# An antibody against a clostridial carrier-like domain

The target was a putative Se/S carrier protein-like domain-containing protein from Clostridia, possibly just one domain of it. Every structure and binding effect described here was predicted by computer, and none was measured.

Target sequence: MRKKERKAVITFQNTTSAMAMEKLCKEKGISGRIIPVPRCITAGCGLAWSANPEVRFELENFMEENHIGYDQIYEIEI

Starting antibody Fv, heavy and light chains: VH: QVQLQQSGPELVRPGASVKMSCKASGYTFTLYNMHWVKQRPGQALEWIGMIYAGNDKTTLNQKFRGKATLNVDKSSNTAYMQLSSLTSEDSAVYYCARLRHPEAYWGQGTTLTVSS VL: DIQMTQSPASLSASVGETVTITCRASENINDRLTWYQQKQGKSPQLLVYNANSLAEGVPSRFSGSGSGTQFSLKINSLQPEDFGGYFCQHRHNIQRTFGGGTKLEVK

Folding the sequences together gives this model.
């Protein structure tokens, strides 16, 4: 039986933005990972970023500083 | 200690271009976006866009594409905005600002008057 | 783009009164709403970030609330220095939009 965890899930307007997020987070050592968009979310791009909800503010600043466009930020159990 | 010092007022003719500056001090310039904001007299604030001083990446409000161009000079810690093809609608106060949670620092504004 | 509808556009009140200003976003912006104060002839000053967090040095008579699409700024027991302009701004995504502003005038 798999325990669900509360995660910040960021969806993107396109695959280019999702890949930019992954590349830049890897370069800067920002924790998190690309996941398939969870079934409870409908999004245009099939990829999302999953991270610890407690760093949502820092991720928003990071995306702003790197001009990474996103669609929405969800806080959900997965 | 963070200060944003903007260039002085400008009086220009329709059709011309103008370039205004925002000199930053008191922080590491290349780690932050610089935002630009327009305010016509008695009107709301309008966000023009931002430029990341570290790599020159720029995001503009669609309304200002073709109107505003943002640049930085890292050696002088100065952000620049150029406005082109000026009309009376461009007469306003223009602010630069460093807007990053949880802080907001604004310049004093540059008044642009476009007059025939 | 996300539209911000701020109301009222103007408001008259007396020192000591409590007032509420509202902003509505056309889309869910979670808690990414900022409030600024702007005195006539001056640059804006940060009041509230993340919908309900007071900026450093802001008196506790100011409070922000809301999430999603509905947000409010409340000013308890107005002081003479509180009259002026108030603006909301969203910080959703890498775009920004200001509300239309509220002019708070002494009655």
């Amino acid at each position: 039986m798999r325990k669900k965890e509360r995660k910040a899930v960021i969806t993107f307007q396109n695959t280019t933005s999702a890949m930019a997020m992954e590349k830049l987070c890897k370069e800067k050592g920002i924790s998190g990972r690309i996941i398939p968009v969870p079934r409870c979310i409908t999004a245009g791009c099939g990829l999302a970023w999953s991270a610890n909800p407690e760093v949502r503010f820092e991720l928003e600043n990071f995306m702003e500083e790197n001009h990474i466009g996103y669609d929405q930020i969800y806080e959900i159990e997965i | 200690q963070v200060q944003l010092q903007q260039s002085g007022p400008e009086l220009v003719r329709p059709g011309a271009s103008v370039k205004m500056s925002c000199k930053a001090s008191g922080y590491t310039f290349t780690l932050y976006n610089m935002h630009w904001v327009k305010q016509r007299p008695g009107q709301a604030l309008e966000w023009i866009g931002m430029i990341y001083a570290g790599n020159d990446k720029t995001t503009l409000n669609q309304k200002f594409r073709g109107k505003a161009t943002l640049n930085v000079d890292k050696s002088s810690n100065t952000a620049y905005m150029q406005l082109s093809s000026l009309t009376s609608e461009d007469s306003a106060v223009y602010y630069c600002a460093r807007l990053r949670h949880p802080e907001a620092y604004w310049g004093q504004g540059t008044t642009l008057t476009v007059s025939s | 783009d996300i539209q911000m509808t701020q109301s009222p556009a103007s408001l008259s009140a007396s020192v000591g009164e409590t007032v509420t200003i509202t902003c509505r976003a056309s889309e869910n912006i979670n808690d990414r709403l900022t409030w600024y104060q702007q005195k006539q002839g001056k640059s804006p000053q940060l009041l509230v970030y993340n919908a309900n967090s007071l900026a450093e040095g802001v008196p506790s008579r100011f409070s922000g609330s809301g999430s999603g699409t509905q947000f409010s700024l409340k000013i308890n027991s107005l002081q003479p220095e509180d009259f002026g302009g108030y603006f909301c701004q969203h910080r959703h995504n890498i775009q920004r939009t200001f509300g239309g502003g509220t002019k708070l005038e002494v009655k």

The site ran from a helix (R56, F57, E60, N61, E64, E65) through a loop (H67 to Y70) into a strand (D71 to E75), with Q13 nearby. Numbering is sequential along each chain, without an antibody scheme. Residues labelled heavy or light are the binder's, and the rest are the target's. Each round was compared with the template, the best design up to that point.

## Around E64 and the target's loop

Round 1 changed heavy N to H at position 33, heavy T to E at position 59 and light R to N at position 91. Both heavy residues had hydrogen-bonded to H67, heavy N33 also to the E64 backbone, while light R91 formed a salt bridge with E64. Predicted affinity fell sharply. No reliable pose emerged, but removing a positive charge and adding a negative one may have suited this acidic helix poorly.

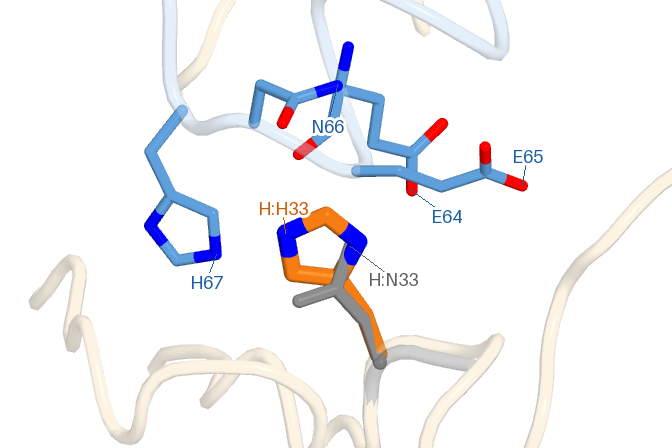
Heavy N to H at position 33, laid onto the template's pose near E64 and H67, with the old side chain gray, the new one orange and target residues blue. Each close-up shows one of several predicted models, with close polar atoms joined by dashes; the discussion ignores those that don't recur across predictions.

Round 2 tried heavy N to L at position 33, light N to F at position 28 and light I to T at position 94. Besides the heavy N33 bonds, these positions had supplied a backbone bond from light N28 to Q72 and light I94's packing against H67, I68 and G69. The variant was far inferior by the score. Its placement was uncertain, and no single mutation could be blamed.

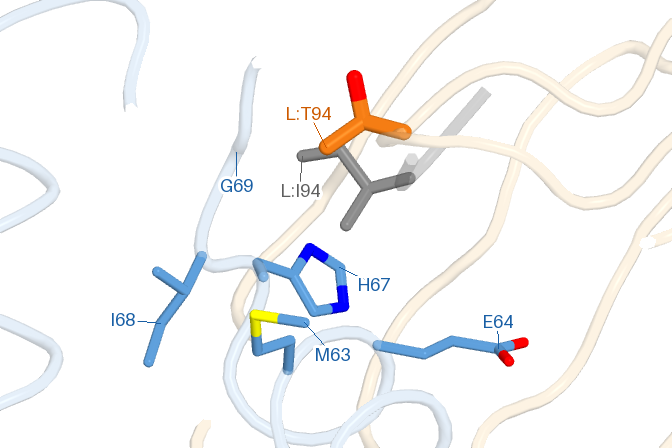
Light I to T at position 94, laid onto the template's pose beside H67, I68 and G69.

## CDR-H3 and its neighbors along the helix

In round 3, heavy H to S at position 101 replaced a ring that rested against F57. Predicted binding improved, and this became the template. Serine kept the F57 contact and added a backbone hydrogen bond to N61, while heavy P102 also reached F57. The smaller side chain probably let the loop settle against the helix.

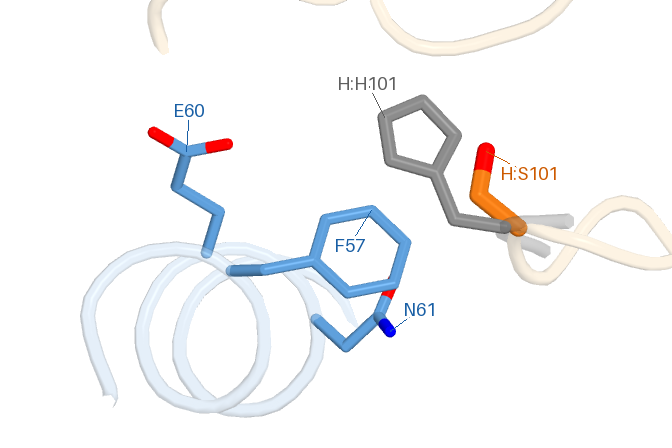
Heavy H to S at position 101, with F57, E60 and N61.

Round 4 reversed that with heavy S to H at position 101, adding heavy N to S at position 33 and light I to L at position 94. The old residues had touched F57 and N61, E64 and H67, and the target's loop, respectively. Predicted affinity dropped steeply. Leucine preserved the loop packing, but both new heavy residues only grazed the target, making them the likelier causes.

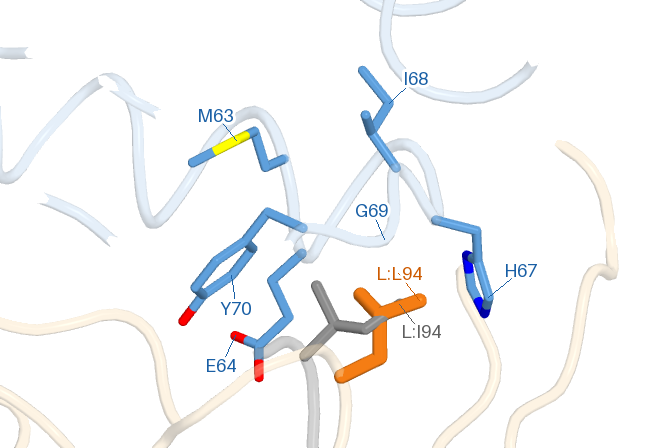
Light I to L at position 94, with E64, H67, I68 and G69.

## CDR-H2 and the light chain's contacts

Round 5 combined heavy M to Y at position 50, light Y to A at position 49 and light N to S at position 50. The methionine had lain against E64 and H67, and both light residues against F57. This was expected to be a much weaker binder. Without a trustworthy pose, crowding near H67 and lost cover over F57 remained only possibilities.

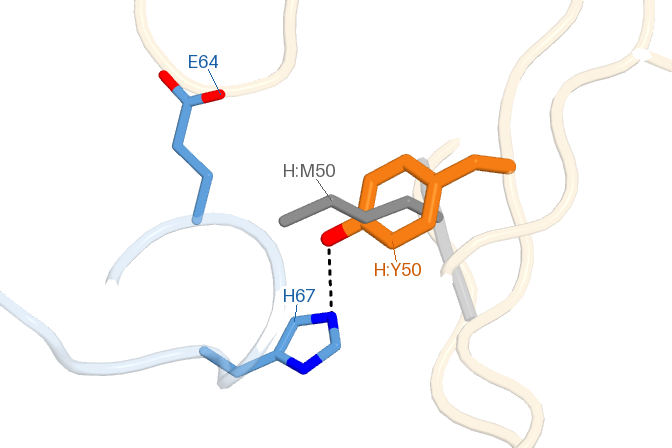
Heavy M to Y at position 50, with E64 and H67.

Round 6 brought heavy Y to N at position 52, light N to G at position 28 and light R to K at position 96. These had packed against E65, bonded to Q72 and formed a salt bridge with E64, respectively. Predicted binding was greatly reduced. The asparagine bonded to the E65 backbone, but glycine scarcely reached Q72, lysine touched E64 without a salt bridge, and light-chain bonds to Y70 and N61 disappeared. Arginine's broad charged tip may have mattered, though it was not tested alone.

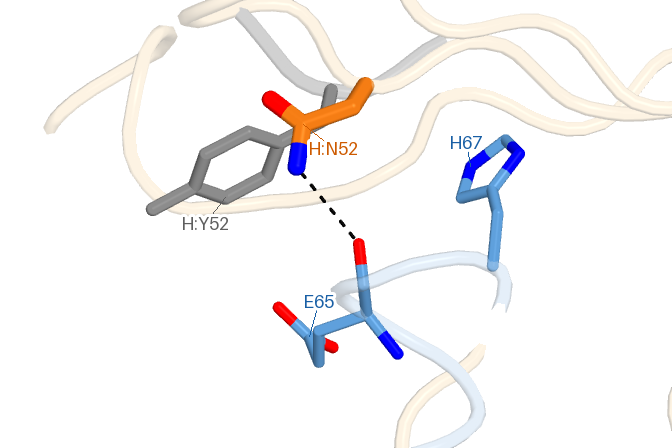
Heavy Y to N at position 52, with E65 and H67.

Round 7 made one mutation, heavy K to Y at position 57, where lysine had packed against H67 and bonded to it through its backbone. Predicted affinity fell a long way. No dependable pose was found, so contacts offered no explanation.

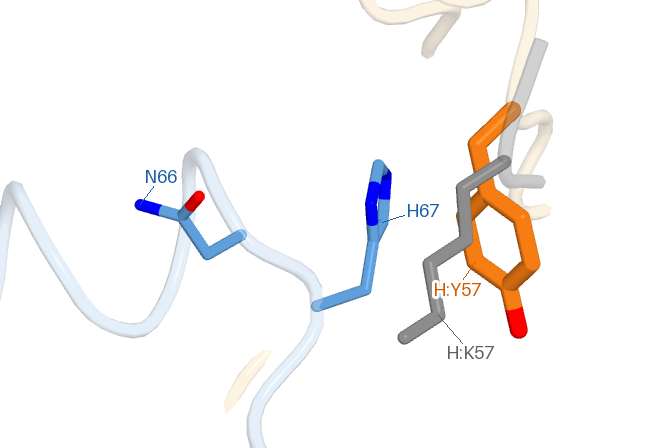
Heavy K to Y at position 57, with N66 and H67.

Round 8 repeated heavy K to Y at position 57, beside H67, together with heavy Y to S at position 52 and light Y to L at position 49, where tyrosines had touched E65 and F57. The combination was superior by the score and became the template. Heavy Y57 packed against H67, heavy S52 just brushed it, and light L49 kept the F57 contact. Light R91 gained a backbone bond to Y70, while heavy N33 lost both its hydrogen bonds. Perhaps shrinking heavy position 52 made room for the new ring, but the light mutation could also have contributed.

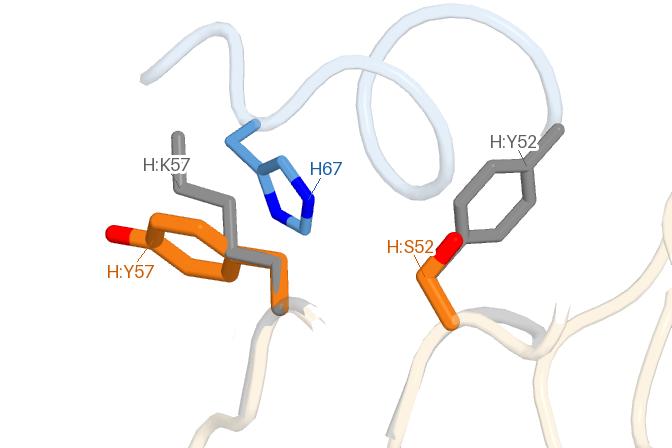
Heavy K to Y at position 57 and Y to S at position 52 near H67, with the old binder laid onto the new pose.

## From F57 to the strand

Round 9 changed heavy P to I at position 102, light R to V at position 32 and light N to L at position 93. The proline had touched F57, the arginine E60, Y70 and I73, and the asparagine Y70. The result was far inferior by the score, with no convincing pose. The hydrophobic replacements could not make the side-chain polar bonds of light R32 and light N93, a plausible cost.

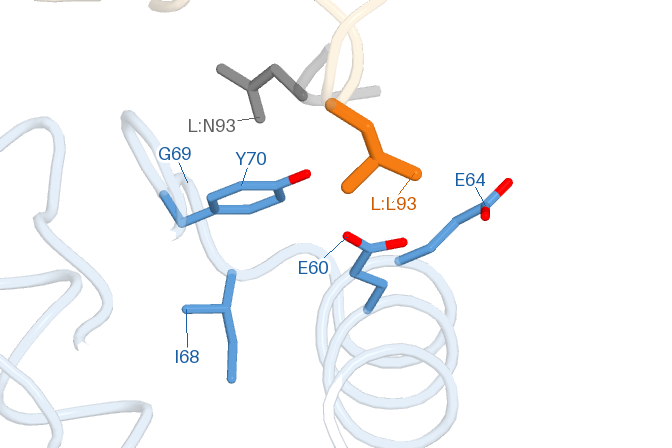
Light N to L at position 93, with I68, G69 and Y70.

Round 10 tested heavy P to D at position 102 alone, again at the F57 contact. Predicted binding was sharply reduced. Aspartate still touched F57 and new hydrogen bonds appeared nearby, but light L49 left F57 and light R32 lost its packing on E60 and I73. A charge beside the aromatic ring, or a loop freed from proline, may have shifted the fit.

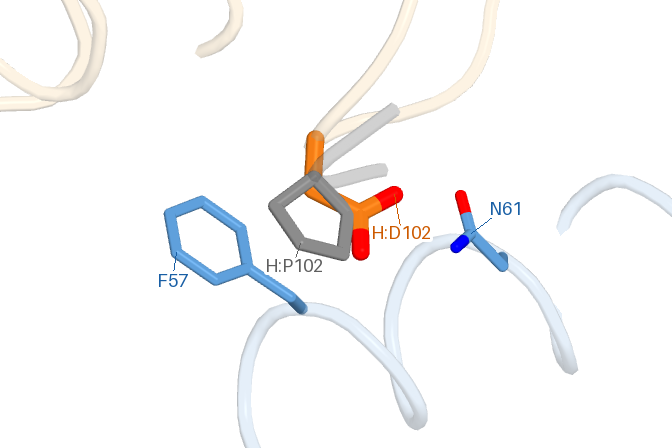
Heavy P to D at position 102, with F57 and N61.

Round 11 made light N to W at position 30. The asparagine had lain against Q72 and Y74 and bonded to the I73 backbone. Predicted affinity plunged, and the complex could not be placed reliably. Tryptophan was probably too bulky to reproduce that close bond to the strand.

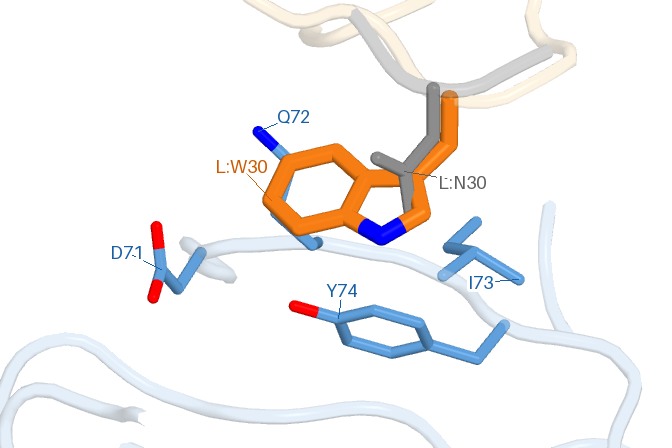
Light N to W at position 30, laid onto the template's pose beside Q72, I73 and Y74.

Round 12 joined heavy P to E at position 102 with light R to I at position 91 and light R to P at position 96. The old contacts were F57 packing, a backbone bond to Y70 and the E64 salt bridge. A much weaker binder was expected. The pose was unresolved, but losing two arginines and adding a glutamate plausibly worked against the acidic site.

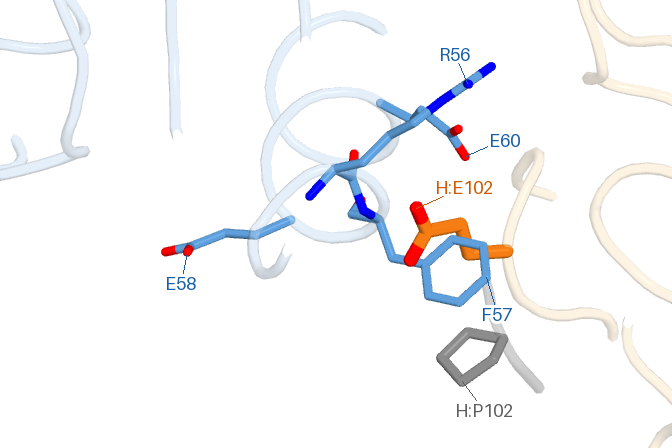
Heavy P to E at position 102, laid onto the template's pose near F57 and E60.

Round 13 made only light D to N at position 31, the salt-bridge partner of R56. Predicted affinity fell heavily. Although no firm pose remained, the two side chains are so alike in shape that the lost charge was the likely reason.

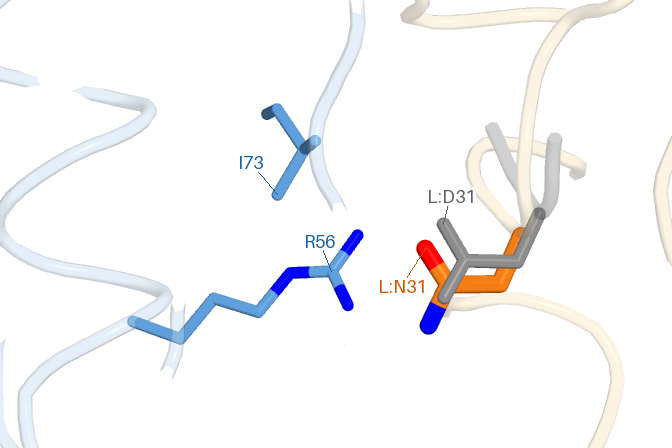
Light D to N at position 31, laid onto the template's pose near R56 and I73.

## CDR-H1, CDR-H3 and the light loops

Round 14 tried heavy N to H at position 33, light N to S at position 28 and light N to Y at position 93. Heavy N33 by then only skimmed E64 and E65, while the light residues bonded to Q72 and Y70. Predicted binding was greatly reduced. With the pose uncertain, disruption at Y70 was one candidate among several.

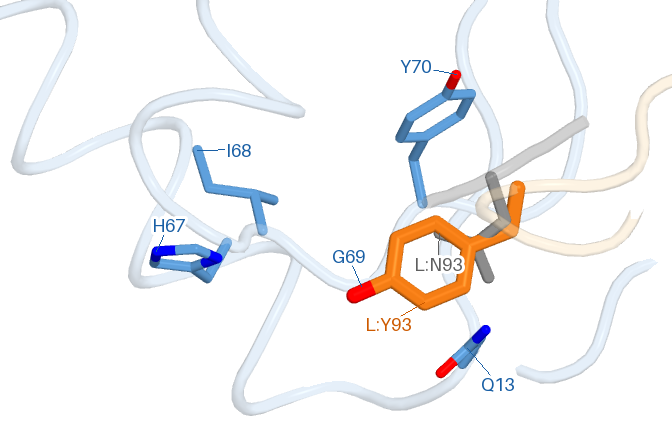
Light N to Y at position 93, with Q13, G69 and Y70.

Round 15 isolated heavy S to H at position 101, where serine touched F57 and bonded to N61. The variant was inferior by the score. Histidine kept both contacts, but the light chain, despite some new contacts, lost its E60 salt bridge and bonds to Y70 and D71. The larger ring may have nudged the whole antibody, consistent with round 3.

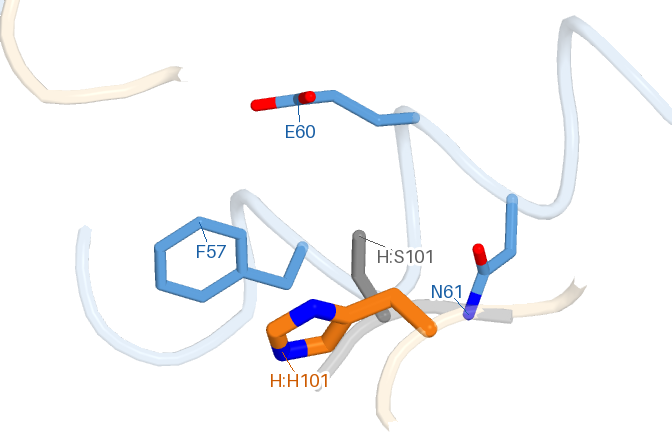
Heavy S to H at position 101, with F57, E60 and N61.

Round 16 changed heavy L to W at position 31, which had hardly reached E65. Predicted affinity dropped markedly, and no credible pose was obtained. So marginal a contact did not explain the result.

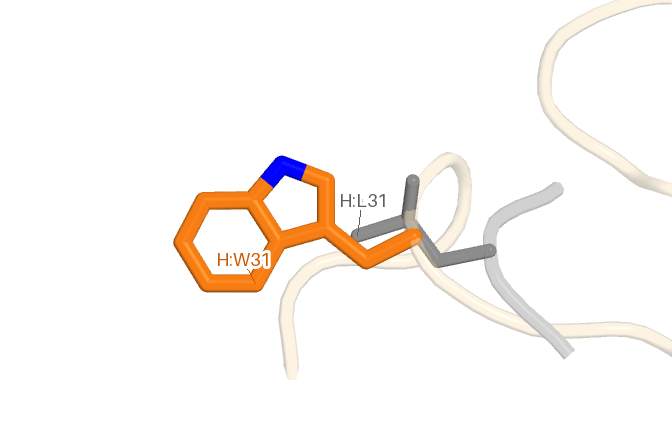
Heavy L to W at position 31, with no target residue close enough to draw.

## CDR-L3 and the acidic face

Round 17 combined heavy P to D at position 102, light R to H at position 91 and light I to G at position 94. The proline had touched F57 and the arginine's backbone Y70, while the isoleucine no longer made a steady contact. Predicted binding was essentially unchanged, so the template stayed. Heavy D102 bonded to N61, light H91 to E60 and the light G94 backbone to E64. Given round 10, the light pair apparently offset the aspartate's cost.

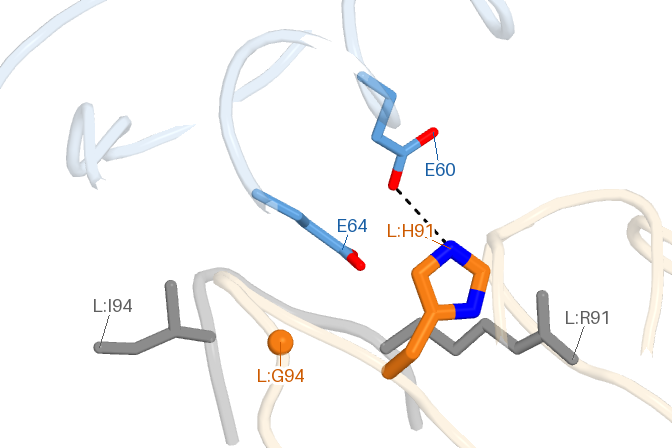
Light R to H at position 91 and I to G at position 94, with E60 and E64.

Round 18 again used light R to H at position 91 and I to G at position 94, now with heavy Y to I at position 57, where tyrosine had packed against H67. Predicted affinity rose, and all three were kept. Isoleucine retained the H67 contact, light H91 bonded to E60, and glycine barely met E64. Light R32 gave up E60 while packing on Y70 and bonding to Q72. That exchange of partners may have helped, although no mutation was isolated.

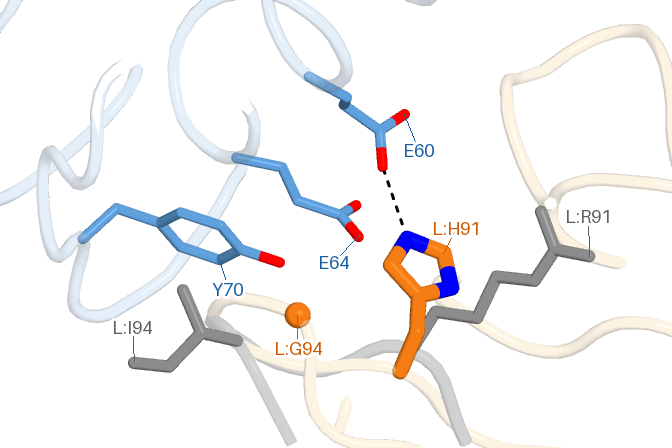
Light R to H at position 91 and I to G at position 94, with E60, E64 and Y70.

## What the target asked of a binder

The round 18 design was the best overall, with a confidently modelled interface and predicted binding far above the start. It carried heavy S52, I57 and S101, and light L49, H91 and G94.

Final sequence: VH: QVQLQQSGPELVRPGASVKMSCKASGYTFTLYNMHWVKQRPGQALEWIGMISAGNDITTLNQKFRGKATLNVDKSSNTAYMQLSSLTSEDSAVYYCARLRSPEAYWGQGTTLTVSS VL: DIQMTQSPASLSASVGETVTITCRASENINDRLTWYQQKQGKSPQLLVLNANSLAEGVPSRFSGSGSGTQFSLKINSLQPEDFGGYFCQHHHNGQRTFGGGTKLEVK

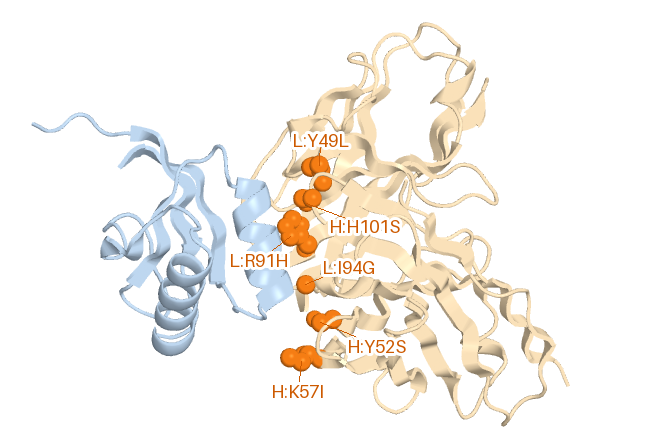
The final complex, with the target pale blue, the binder pale orange and side chains that differ from the start as orange spheres.

Along the helix, the predictions favored complementary charges: light D31 against R56, light R96 against E64 and heavy R100, never varied, against E65. E60 accepted hydrogen bonds from light H91 and N50. Around F57 they favored a compact, uncharged set of heavy S101, heavy P102 and light L49.

At the loop and strand, they favored small polar residues that could bond to the target's backbone, notably light N30 and N93, with light R32 and H92 packing against Y70. H67 was met by hydrophobic heavy I57 beside small heavy S52.

The predictions argued against neutralizing light D31, putting tryptophan at light position 30 or heavy position 31, and restoring histidine at heavy position 101. Tyrosine at heavy position 57 and aspartate at heavy position 102 were each costly alone yet tolerated in company, so such mutations had to be judged together with the rest of the interface.